# Nanobody variants against a Phnomibacter alpha/beta hydrolase

Target, an alpha/beta hydrolase from Phnomibacter (possibly one domain): MHPIEWTMPDAGETLPQYAARLAAQIQHPQPILLGVSFGGMLATEISRIMPVQQTIIISSCKCKQELPAWMRTAGKLRLHKIIPYWMVTQFSSLNKYIFDTQSKAEDPYIKQMMLKDTHHLFVKRAVNMILTWQAQTPAHNIMHIHGRADKLLLPKRVQANYWLNDAGHFMIWNRADEVSQYINAILDSLVKG

Starting nanobody, numbered sequentially along the chain: QVQLQESGGGLVQAGGSLRLSCAKSGRASSAVVTGWFRQAPGKEREFVAAINWVSGDTNYADSVKGRFTILRDKGMNTAYLQMNSLEPEDTAVYYCAAIYLDDTSGRDFDFWGQGTQVTVSS

Predicted structure:
Amino acid sequence: MHPIEWTMPDAGETLPQYAARLAAQIQHPQPILLGVSFGGMLATEISRIMPVQQTIIISSCKCKQELPAWMRTAGKLRLHKIIPYWMVTQFSSLNKYIFDTQSKAEDPYIKQMMLKDTHHLFVKRAVNMILTWQAQTPAHNIMHIHGRADKLLLPKRVQANYWLNDAGHFMIWNRADEVSQYINAILDSLVKG
Amino acid sequence: QVQLQESGGGLVQAGGSLRLSCAKSGRASSAVVTGWFRQAPGKEREFVAAINWVSGDTNYADSVKGRFTILRDKGMNTAYLQMNSLEPEDTAVYYCAAIYLDDTSGRDFDFWGQGTQVTVSS
Repeated sequence: MHPIEWTMPDAGETLPQYAARLAAQIQHPQPILLGVSFGGMLATEISRIMPVQQTIIISSCKCKQELPAWMRTAGKLRLHKIIPYWMVTQFSSLNKYIFDTQSKAEDPYIKQMMLKDTHHLFVKRAVNMILTWQAQTPAHNIMHIHGRADKLLLPKRVQANYWLNDAGHFMIWNRADEVSQYINAILDSLVKG
Repeated sequence: QVQLQESGGGLVQAGGSLRLSCAKSGRASSAVVTGWFRQAPGKEREFVAAINWVSGDTNYADSVKGRFTILRDKGMNTAYLQMNSLEPEDTAVYYCAAIYLDDTSGRDFDFWGQGTQVTVSS
């Protein structure tokens, strides 16, 4: 398993531009990508620019249309600098790690997917990338795991493949065993035994 | 190596009950969906019940709703089919099946057991 190291996004960098910079770290010709929340959106954009065996996203979105309406509206008004502090605090626990993994979900790296330290500048730039995201259609080859009680990325707007009942946005922390069961099933299904 | 192992079949009188068991092992251990199918003599195999191990969601054929209950025990990695109010028409070989994930394409299950005979006498 090879975690992708984050770097500070440049001012004004778009989500596809940042994804392209991070994709340069990927050594495998057809990796399996795993991303949570913002990391899932990055993994989605990486999947558009290189071959991948499978992308797995958790508590995330695959295109602009899966974002809540207020985020899409705020993106159109970005010239007015409308980023309230509550939005920054909601994104302060964004998972920025993307894993290139060929291993089971019980791998120690998967258990460490939670954000522990979040730079305020990183969050601000990540929020800008989300609000200005222009992808109109989902990337192909995405397996999406989502919580039915997610109040940040709304279930009614996403077309997830697999669901956890009564699970919120942070289910990777508080429902890790169940999320791992879905991840392991996906990984094992790719090994045609 | 046996990946799904059924047990609990047998002979029972109409109105009686049986409980079938299906233990997952090997490559089937990570399968998220376990189901039961049955095949009566001279008939096609038909769906009976399924459970998603993660969500707990269940699905039943109309012919068994209210009489059969599918259950799971994560600690034993075992699914059960509780069959109550059995009728002679329930007589069949019952197969446990498992698939890694629910699949909207309608593809066949990845793993199948050998089957266990259930016979309901009148």

All structures and binding effects described here are computed predictions, not measurements.

## Asn52Gln

Q: Nanobody Asn52, in CDR2, only grazes target Tyr182. How does the longer glutamine compare with the baseline, the best design so far?

A: It scores far below, and no reliable binding pose emerges. There may be little room for a longer, more flexible amide.

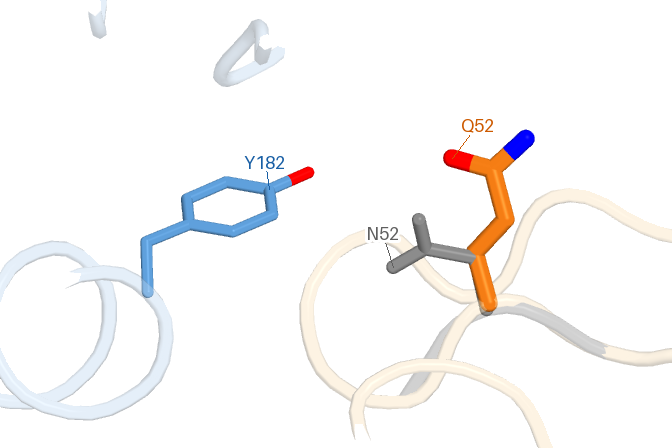
Asn52Gln near target Tyr182, overlaid on the baseline pose, with the old side chain gray, the new one orange and target residues blue. Throughout, dashed lines are the polar contacts of just the one model drawn; the description keeps to bonds found in a majority of the models.

## Leu101Asp

Q: CDR3 Leu101 rests against target Tyr162, Tyr182, Ala185 and Ile186. What happens with aspartate?

A: The variant scores far below the baseline and has no dependable pose. Burying a carboxylate in this largely nonpolar patch is probably costly.

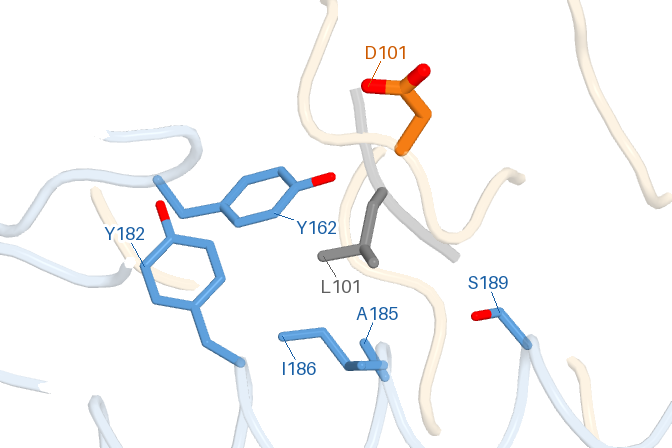
Leu101Asp overlaid on the baseline pose, with target Tyr162, Tyr182, Ala185 and Ile186.

## Leu101Ile

Q: How does isoleucine fare in place of the same leucine?

A: It scores about level with the baseline, which is retained. Ile101 packs only against target Tyr162, suggesting that nonpolar bulk there matters more than the other contacts.

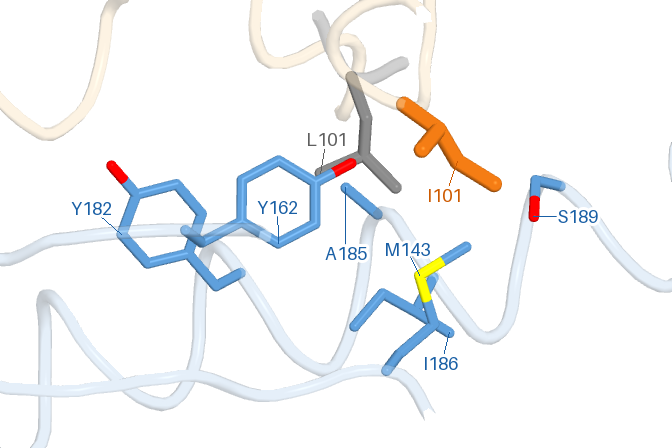
Leu101Ile with target Met143, Tyr162, Tyr182, Ala185 and Ile186.

## Val32Tyr

Q: CDR1 Val32 leans on target Tyr182. What does tyrosine do here?

A: The score falls far below the baseline, with no trustworthy pose. A large ring likely crowds a space suited to valine.

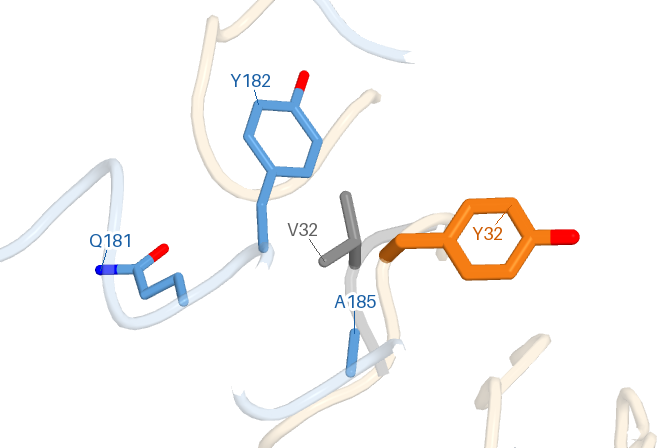
Val32Tyr overlaid on the baseline pose, beside target Gln181, Tyr182 and Ala185.

## Val54Thr

Q: CDR2 Val54 nestles among target Leu164, Glu178, Gln181 and Tyr182. How does the similarly shaped threonine compare?

A: It scores far below the baseline, and its placement on the target is uncertain. Exchanging a methyl for a hydroxyl may bury a polar group without a partner.

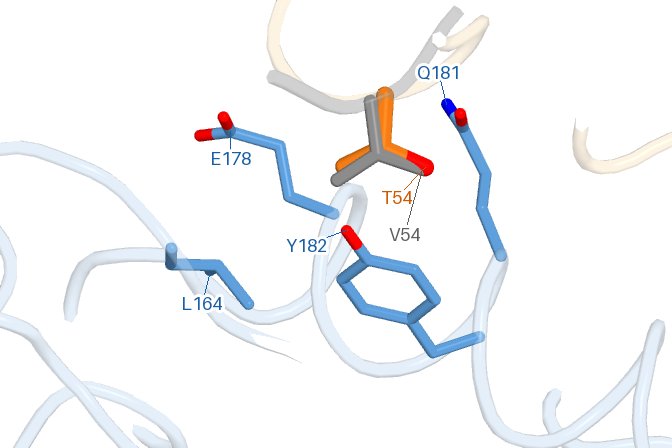
Val54Thr overlaid on the baseline pose, among target Leu164, Glu178, Gln181 and Tyr182.

## Ser30Asp

Q: CDR1 Ser30 hydrogen-bonds to target Asp188. What follows from replacing it with aspartate?

A: This variant lands far below the baseline, without a convincing pose. The likely cause is that a hydrogen-bond donor gives way to a negative charge facing another.

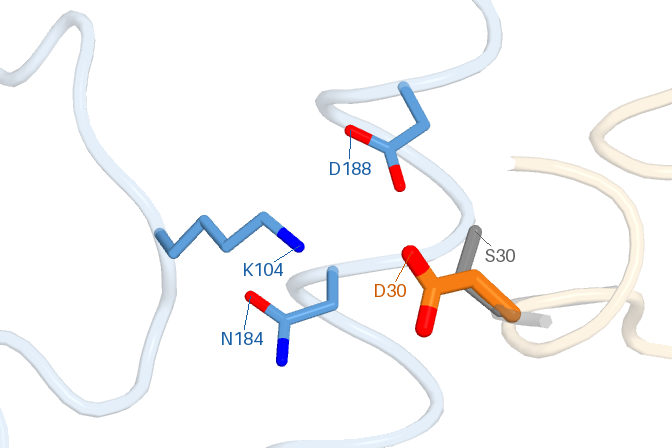
Ser30Asp overlaid on the baseline pose, near target Lys104, Asn184 and Asp188.

## Ile99Asp

Q: CDR3 Ile99 has no consistent contact with the target. What is the effect of aspartate?

A: The variant scores above the baseline and takes its place. Asp99 makes no lasting contact either, but other contacts shift. Nanobody Arg27 gains a hydrogen bond to the backbone of target Asp188, and the nanobody's Tyr100 backbone gains one to target Tyr162. Nanobody Leu101 trades target Ala185 and Ile186 for Met143, while nanobody Val54 leaves target Leu164. The benefit seems indirect, perhaps through the shape of CDR3.

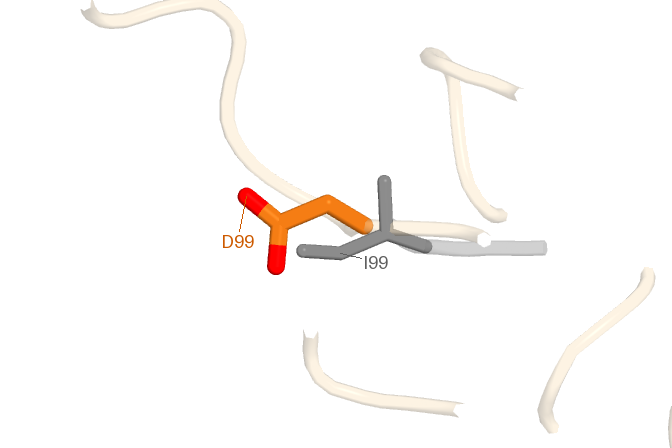
Ile99Asp, with no target residue close enough to draw.

## Ser55Asn

Q: CDR2 Ser55 lightly brushes target Trp163, Asn165 and Tyr182. How does asparagine perform?

A: It scores above the baseline and is carried forward alongside Asp99. Asn55 hydrogen-bonds to target Tyr182 and the backbone of target Trp163. Its amide reaches farther than serine's hydroxyl, which may help in this setting.

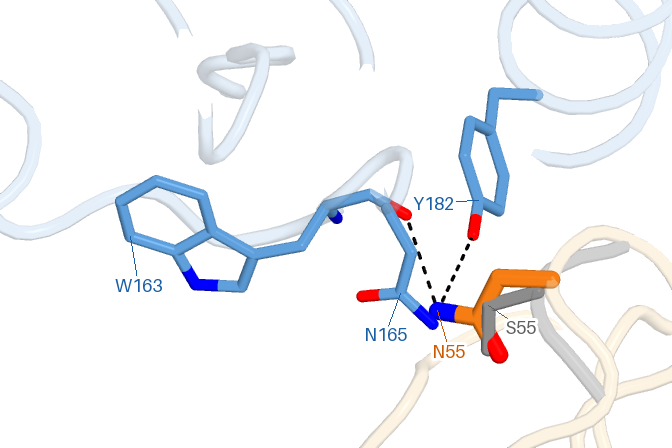
Ser55Asn with target Trp163, Asn165 and Tyr182.

## Phe109Tyr

Q: CDR3 Phe109 lacks any persistent target contact. What comes of adding a hydroxyl to its ring?

A: Scoring above the baseline, the variant becomes the new one. Tyr109 also has no regular contact with the target, so the contacts do not explain the gain.

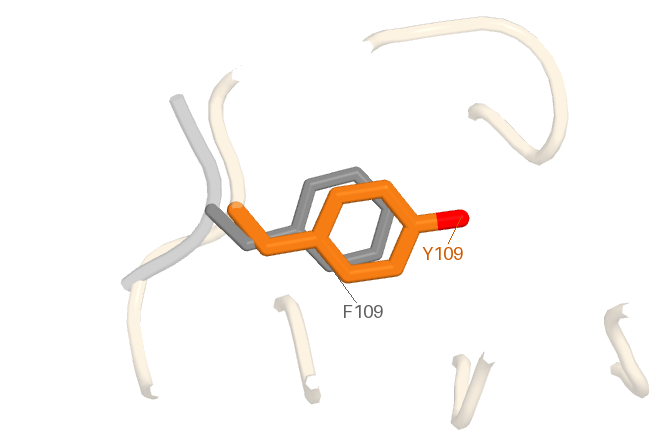
Phe109Tyr, with no target residue near enough to show.

## Asp102Glu

Q: CDR3 Asp102 lies against target Tyr162. How does glutamate, with the same charge, compare?

A: It scores far below the baseline. Glu102 still touches Tyr162, but nanobody Arg27 loses target Gly193 and nanobody Val54 loses target Gln181. The extra length may shift how the nanobody sits, though these losses hardly explain so large a drop.

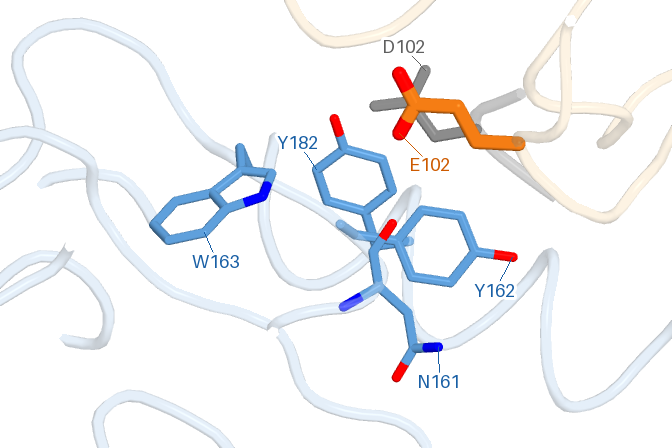
Asp102Glu with target Asn161, Tyr162, Trp163 and Tyr182.

## Arg27Ile

Q: CDR1 Arg27 hydrogen-bonds to the backbone of target Asp188 and Val191 and touches target Gly193. What happens with isoleucine?

A: The score is about the same, and the baseline keeps arginine. Ile27 makes no sustained target contact. Arginine's bonds near the end of the target chain may be too exposed or mobile to contribute much.

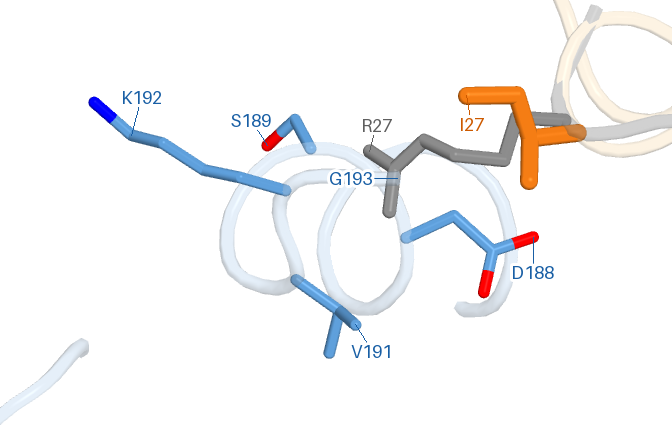
Arg27Ile near target Asp188, Val191 and Gly193.

## Asn55Ser

Q: Nanobody Asn55 hydrogen-bonds to target Tyr182 and the Trp163 backbone. What does restoring serine do now that the nanobody carries Tyr109?

A: The variant scores roughly even with the baseline, so Asn55 stays. Ser55 again only skims target Trp163, Asn165 and Tyr182. Asparagine's earlier advantage therefore appears modest or dependent on the rest of the sequence.

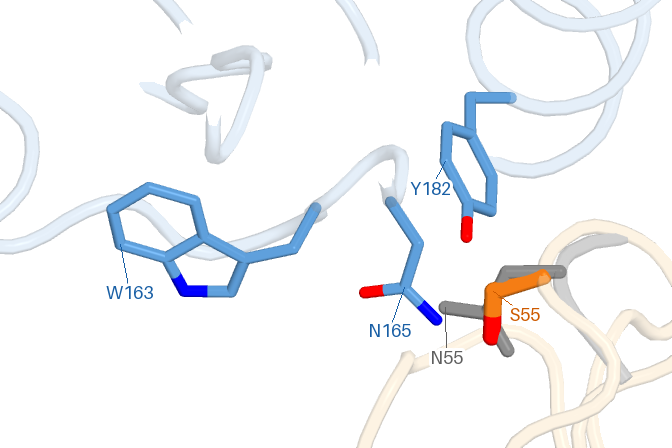
Asn55Ser with target Trp163, Asn165 and Tyr182.

## Val54Ala

Q: Nanobody Val54 now sits against target Glu178, Gln181 and Tyr182. How does the smaller alanine fare?

A: It scores below the baseline. Ala54 reaches only Tyr182, probably leaving the site underfilled. Together with the threonine variant, this suggests that both size and nonpolar character matter.

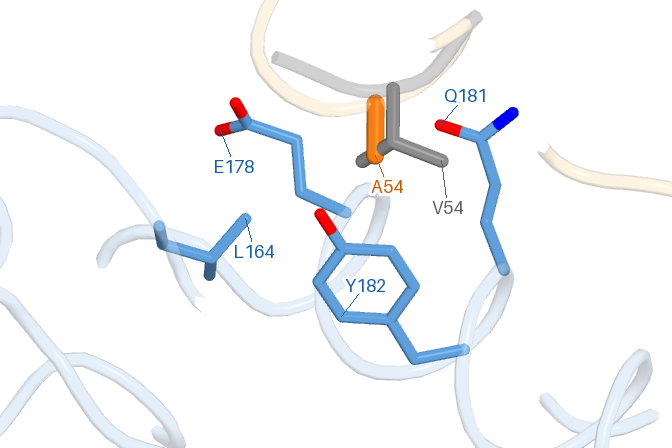
Val54Ala among target Leu164, Glu178, Gln181 and Tyr182.

## Asn52His

Q: In the current baseline, nanobody Asn52 hydrogen-bonds to target Tyr182. What does histidine bring?

A: The result is a score below the baseline. His52 keeps the bond and also packs against Tyr182. Nanobody Asn55, however, loses its own bond to that tyrosine, instead touching target Asn165 and bonding to its backbone. Like glutamine, histidine may be too bulky here.

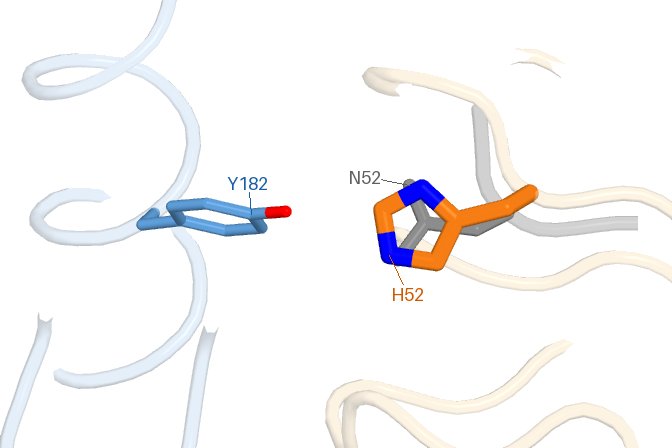
Asn52His beside target Tyr182.

## Leu101Val

Q: Nanobody Leu101 now packs against target Tyr162. How does valine compare?

A: Valine scores below the baseline. It scarcely reaches Tyr162, and nanobody Arg27 loses its contact with target Gly193. Since isoleucine was tolerated earlier, valine is probably just too small.

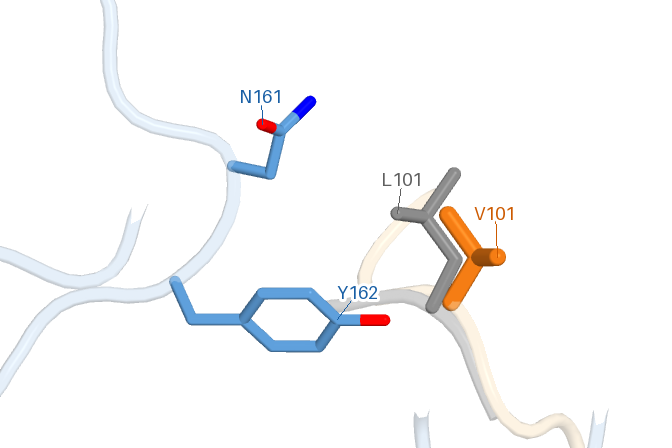
Leu101Val near target Asn161 and Tyr162.

## The resulting design

The best design carries Ser55Asn + Ile99Asp + Phe109Tyr. It scores far above the starting nanobody, and its interface is predicted with moderate confidence.

Final sequence: QVQLQESGGGLVQAGGSLRLSCAKSGRASSAVVTGWFRQAPGKEREFVAAINWVNGDTNYADSVKGRFTILRDKGMNTAYLQMNSLEPEDTAVYYCAADYLDDTSGRDYDFWGQGTQVTVSS

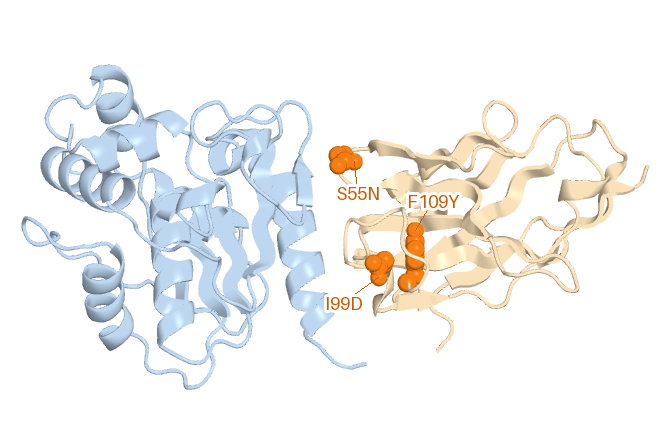
The final complex, with the target pale blue, the nanobody pale orange and side chains that differ from the start as orange spheres.

## What this target wants

The modelled interface centers on target Tyr162, in a strand, and Tyr182, in a helix. Against these rings, the predictions favor closely sized nonpolar side chains on the nanobody: valine at 32 and 54, and leucine or isoleucine at 101. They also favor compact polar ones: Asn52 bonding to target Tyr182, Asp102 beside target Tyr162, and Ser30 bonding to target Asp188. Nanobody Tyr100 and Asp57 add contacts, but their importance is untested.

Asp99 and Tyr109 in the nanobody are favored despite making no consistent target contact. Position 55 accepts asparagine or serine, and Arg27 appears dispensable.

The predictions argue against enlarging nanobody residues 32, 52 or 102, shrinking 54 or 101, placing a hydroxyl at 54, or putting a negative charge at 30 or 101.